# Designing a nanobody against a bacterial monooxygenase

The target is a bacterial monooxygenase: MILISMIQNPPESAKEMVKRSMQMPRLPEFIKTRGPYVASVVGEGIKTLTVYDFEDSKYGEAMKHIGKSLGAFHEVPGFTYSIGVWFRAKDAYEAFGVI

The starting nanobody, numbered sequentially along its chain: QVQLVESGGGLVQAGGSLRLSCAASGRTSSISVMGWFRQAPGKEREIVGAIVLALGVTYYADSVRGRVTISRDYAQNTVYLQMNSLKPEDTAVYYCAAADSFGFPMDDFEGRADYWGQGTQVTVSS

Every structure and binding outcome here is computed rather than measured.

## The binder's CDR loops

What does F102→L, in the binder's CDR3, do to the interaction, given that F102 rests against target V18? It is predicted to loosen it. Leucine only grazes target P36, so the larger ring is probably needed to reach V18. The starting design remains the current lead.

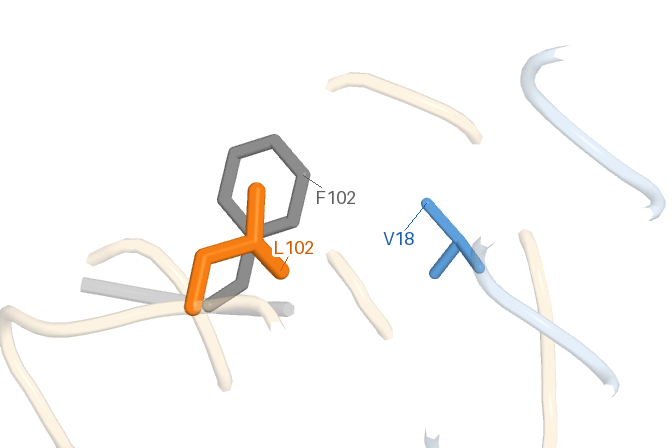
F102→L near target V18, with the old side chain gray, the new one orange and the target blue. The close-ups each come from a single predicted structure, whose polar contacts are dashed; a bond that most other predictions lack is treated as absent in the text.

Does a variant with V57→A and R112→N retain less affinity than the current lead? In CDR2, V57 lies against target K15, V18 and K19, while CDR3's R112 hydrogen-bonds to the backbone of target G35. Yes, far less is predicted, and no reliable pose emerges. Both side chains are shorter and may fall short of their partners, but either could be responsible.

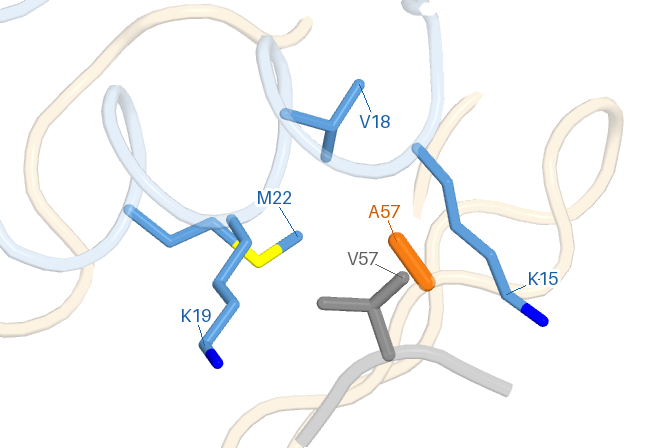
V57→A with target K15, V18, K19 and M22.

Can I order V33→L with D108→T without worrying about losing binding? V33, in CDR1, has no steady contact, and CDR3's D108 forms a salt bridge with target R26. Yes, binding is predicted to improve, and this becomes the current lead. L33 brushes target M22, T108 still lies against R26, and binder P105 and D107 gain contacts with R26. These may outweigh the lost salt bridge, though neither replacement can be credited alone.

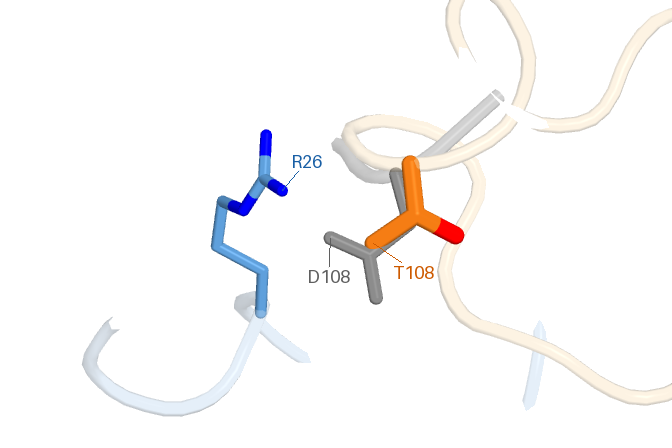
D108→T beside target R26.

## CDR2 and the target helix

Do V57→T and Y59→L together strengthen or weaken binding? V57 covers target K15, V18 and K19, and Y59 sits against target M22 and Q23. They are predicted to weaken it greatly. L59 touches K19, M22 and Q23, but T57 only skims the two lysines, and binder M106 stops packing on M22. Despite some gains elsewhere, a polar threonine or the missing ring may spoil this largely nonpolar fit.

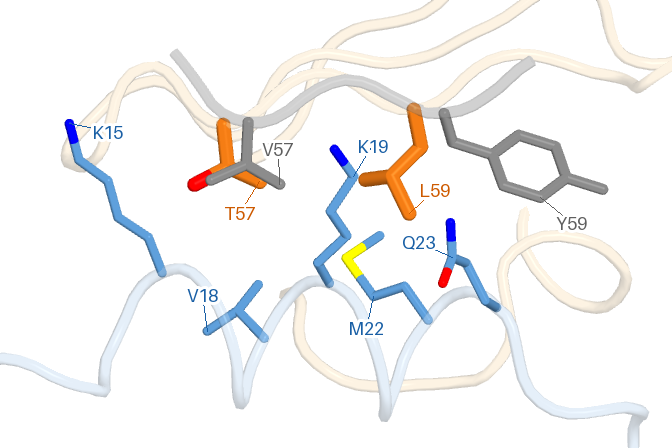
V57→T and Y59→L with target K15, V18, K19, M22 and Q23.

What happens to the interaction with V57→M and D107→A? V57 meets the same three helix residues, and D107 touches and hydrogen-bonds to target R26. The prediction is a much looser interaction, with no dependable pose. Methionine may crowd the helix and alanine lacks aspartate's polar group, but the effects cannot be separated.

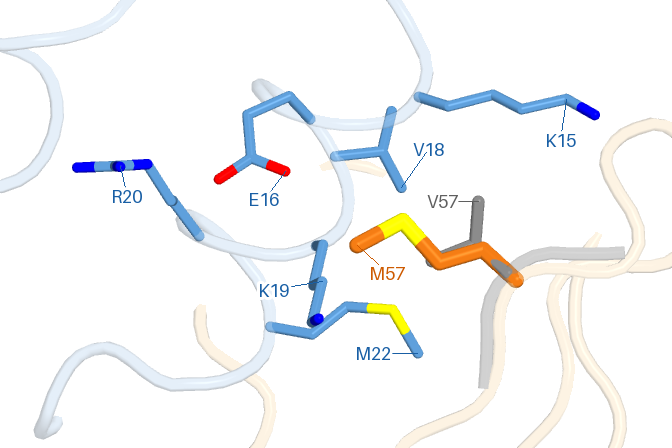
V57→M laid onto the earlier design's pose, near target K15, V18, K19 and M22.

Does L55→G, which replaces a CDR2 side chain resting on target V18, leave less affinity than the current lead has? Yes, the predicted loss is large. Glycine makes a backbone hydrogen bond to target K15, but this apparently cannot make up for leucine's hydrophobic cover over V18.

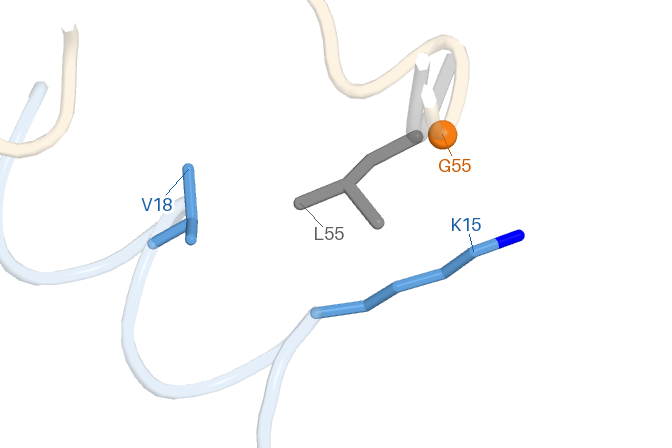
L55→G with target K15 and V18.

Could I order T58→L with Y59→P and expect to keep binding? T58 grazes target M22, and Y59 lies on M22 and Q23. No, predicted binding drops sharply and the pose is uncertain. Proline removes the ring and a backbone hydrogen-bond donor, which could distort this stretch of CDR2, although L58 may also contribute.

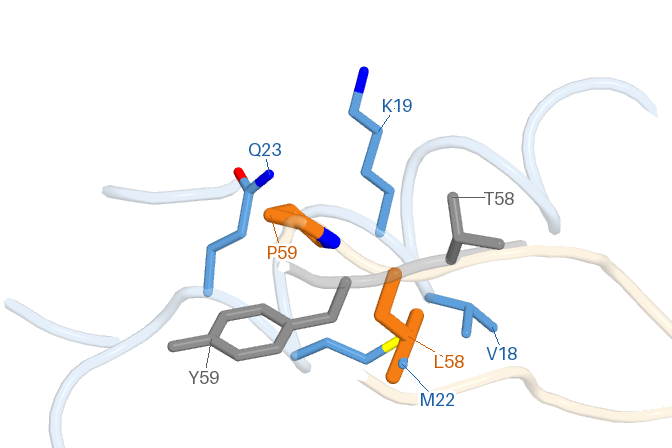
T58→L and Y59→P laid onto the earlier design's pose, near target V18, K19, M22 and Q23.

## CDR3 and the target loops

Will S101→L and G111→D, at two CDR3 positions with no steady target contact, strengthen or weaken binding? They are predicted to strengthen it, and the variant becomes the current lead. L101 settles against target G35 and Y37, D111 forms a salt bridge with target R26, and the backbone of binder G103 hydrogen-bonds to target S21. Added nonpolar contact and charge pairing could both help.

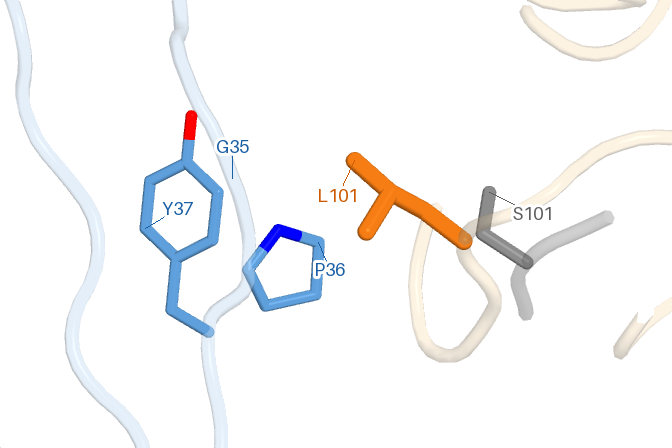
S101→L with target G35, P36 and Y37.

How does L101→V, at the position now touching target G35 and Y37, affect the interaction? It loosens it in the prediction. Valine makes no steady contact, binder G103 loses its bond to target S21, and binder F104 leaves target P36. Leucine's longer reach seems to help seat the loop, so L101 stays.

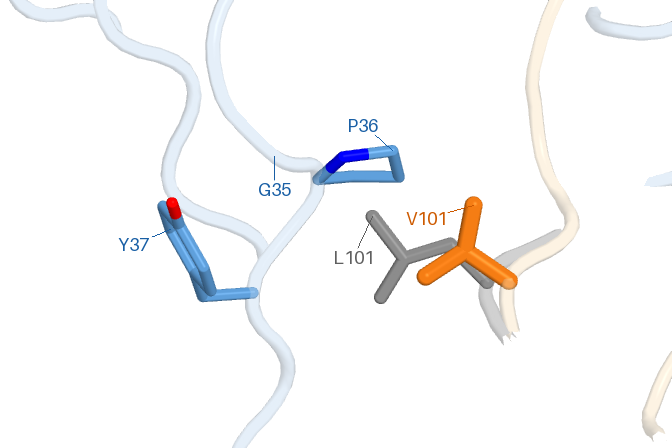
L101→V with target G35, P36 and Y37.

Does the D107→Y variant retain less affinity than the current lead, in which D107 packs and hydrogen-bonds against target R26? Yes, it is predicted to retain far less, and it cannot be placed with confidence. A bulky, rigid ring may not fit so close to the target's backbone.

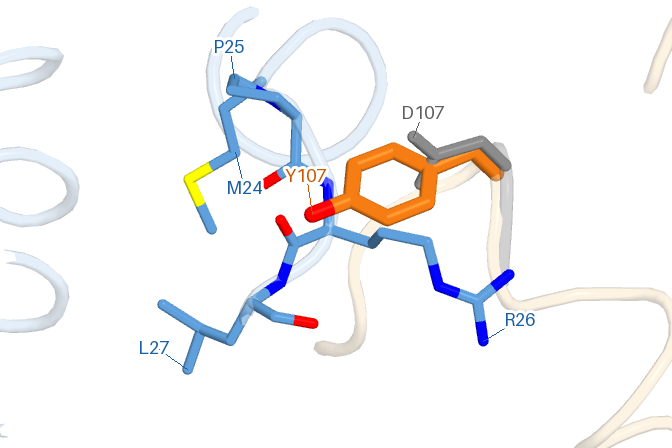
D107→Y laid onto the earlier design's pose, near target M24, P25, R26 and L27.

## Around target V18 and M22

Is A50→I safe to order, given that this CDR2 alanine only just reaches target M22? No, binding is expected to fall steeply, and no trustworthy pose appears. A larger, branched side chain might crowd M22 or the binder's own loops.

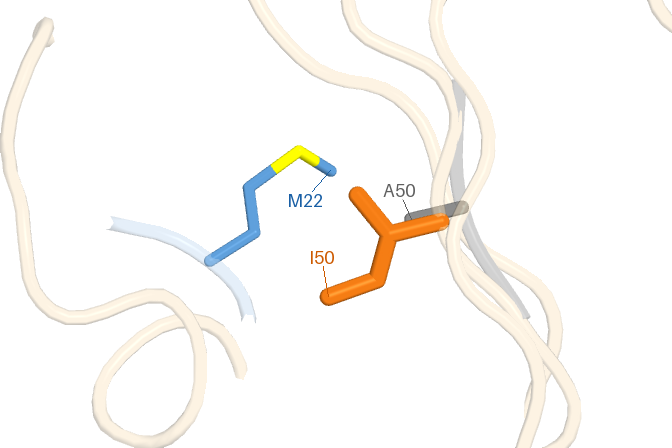
A50→I laid onto the earlier design's pose, beside target M22.

Do F102→L and P105→T strengthen or weaken binding, when F102 touches target V18 and P105 lies along target M24, P25 and R26? They are predicted to weaken it severely, leaving the pose unresolved. F102→L alone cost less in an earlier design, which suggests that proline's fit or rigidity matters too.

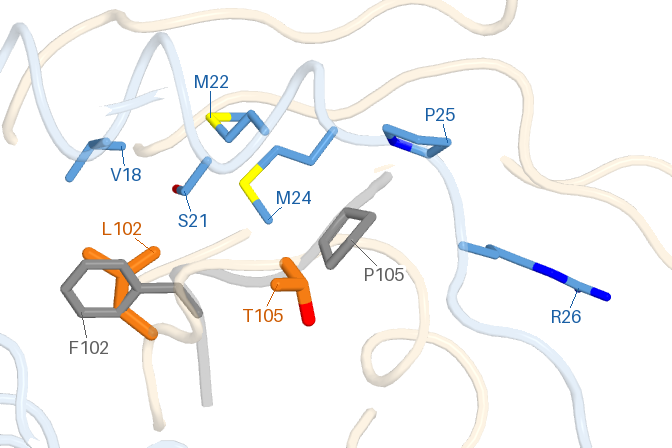
F102→L and P105→T with target V18, S21, M22, M24, P25 and R26.

What do L55→F and R112→K do to the interaction? L55 sits on target V18, and R112 bonds to the backbone of target G35. They are predicted to loosen it. F55 spreads over target A14, K15 and V18, and K112 keeps the G35 bond while adding one to target T33. Binder G103 loses its bond to target S21, but the contacts do not clearly explain the decline.

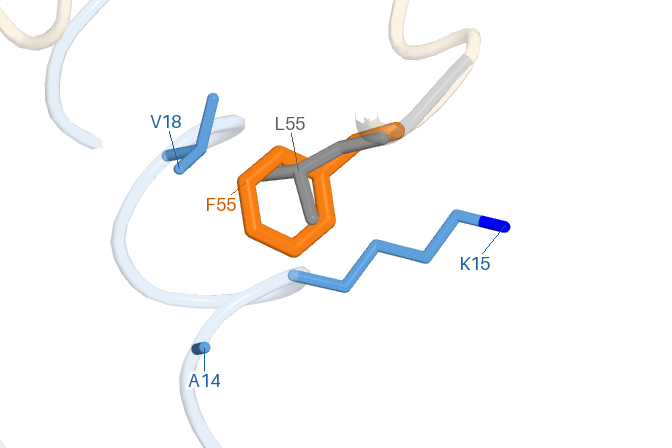
L55→F with target A14, K15 and V18.

## The R26 region and the supporting loops

Does a variant with D107→L and T108→E retain less affinity than the current lead? Both original residues touch target R26, and D107 also hydrogen-bonds to it. No, predicted affinity is about the same, and the current lead is kept. L107 hardly reaches R26 and binder G103 loses its bond to target S21, but E108 lies against R26 and bonds to the backbone of target L27. The glutamate may compensate, so aspartate at 107 appears dispensable in this setting.

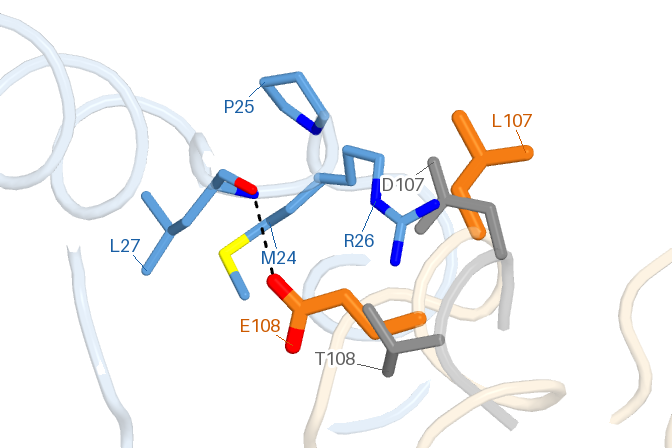
D107→L and T108→E with target M24, P25, R26 and L27.

Can I order F104→L with T108→V without risking binding? F104 rests on target P36, and T108 on target R26. No, the predicted binding drops. Both new residues keep those contacts, but binder L101 and R112 lose theirs with target G35, and binder G103 its bond to target S21. The ring or the hydroxyl may help hold CDR3 in shape.

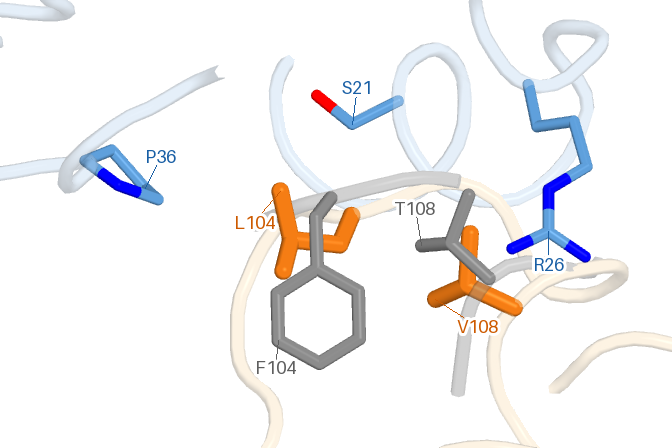
F104→L and T108→V with target S21, R26 and P36.

Does S32→G, at a CDR1 position with no steady target contact, strengthen or weaken binding? It is predicted to strengthen it, and this becomes the current lead. Glycine makes no steady contact either, so the contacts offer no explanation. Extra backbone freedom might let the loops settle better.

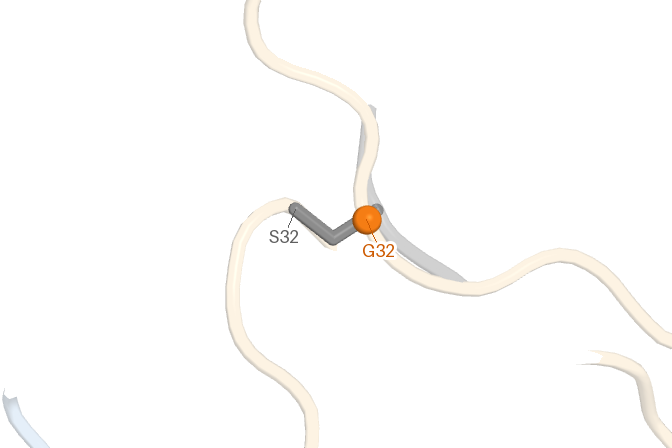
S32→G, with no target residue close enough to be drawn.

What becomes of the interaction with Y59→N and D107→R? Y59 covers target M22 and Q23, and D107 hydrogen-bonds to target R26. It is predicted to loosen greatly, with no convincing pose. Asparagine offers little nonpolar surface and arginine puts a positive charge near R26, so either could be the cause.

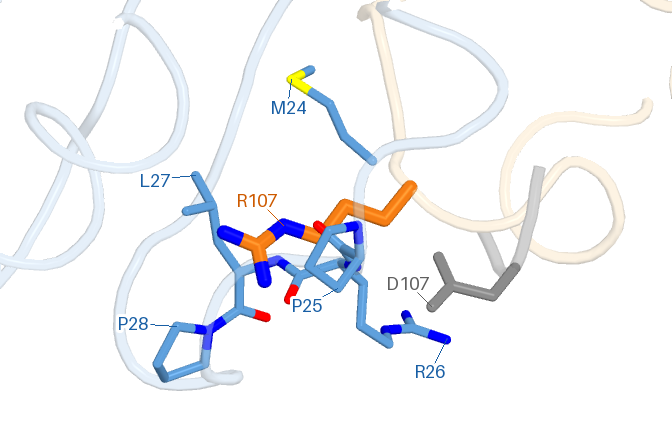
D107→R laid onto the earlier design's pose, near target M24, P25, R26, L27 and P28.

## What this target wants from a binder

The best design carries S32→G, V33→L, S101→L, D108→T and G111→D. It has a confidently modelled interface and is predicted to bind far better than the start.

Its sequence is: QVQLVESGGGLVQAGGSLRLSCAASGRTSSIGLMGWFRQAPGKEREIVGAIVLALGVTYYADSVRGRVTISRDYAQNTVYLQMNSLKPEDTAVYYCAAADLFGFPMDTFEDRADYWGQGTQVTVSS

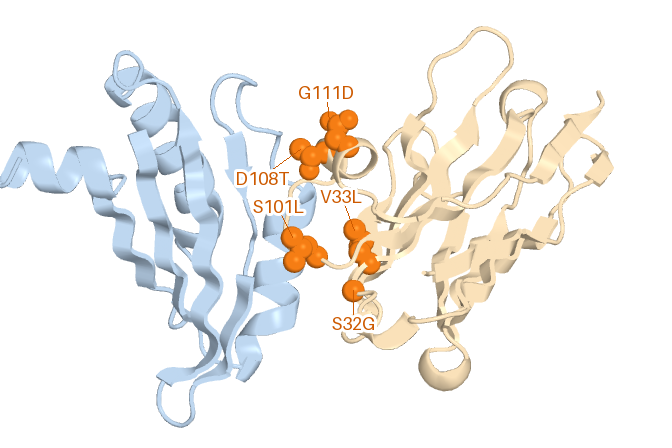
The final complex, with the target pale blue, the binder pale orange and the side chains that differ from the start as orange spheres.

Along the target helix from K15 to Q23, the predictions favor closely fitting nonpolar and aromatic side chains. Binder L55 and F102 cover V18, V57 spans K15, V18 and K19, and V52, Y59 and M106 gather around M22. Every variant at 57 or 59 fared much worse, though each carried a second replacement.

At target G35, P36 and Y37, they favor leucine's reach at binder position 101, alongside F104 and R112. Around target R26, they favor keeping P105 and having acidic residues nearby, as D107 and D111 provide, although the acid need not sit at 108. Backbone hydrogen bonds from binder G103 to target S21 and from binder M106 to target M22 complete the modelled interface, and glycine is favored at 32, away from the contacts.

The predictions argue against shrinking binder positions 55, 101 or 102, enlarging A50 to isoleucine, or placing tyrosine at 107. They also caution against judging a replacement by its own contacts, since several variants kept or gained contacts and still fell behind.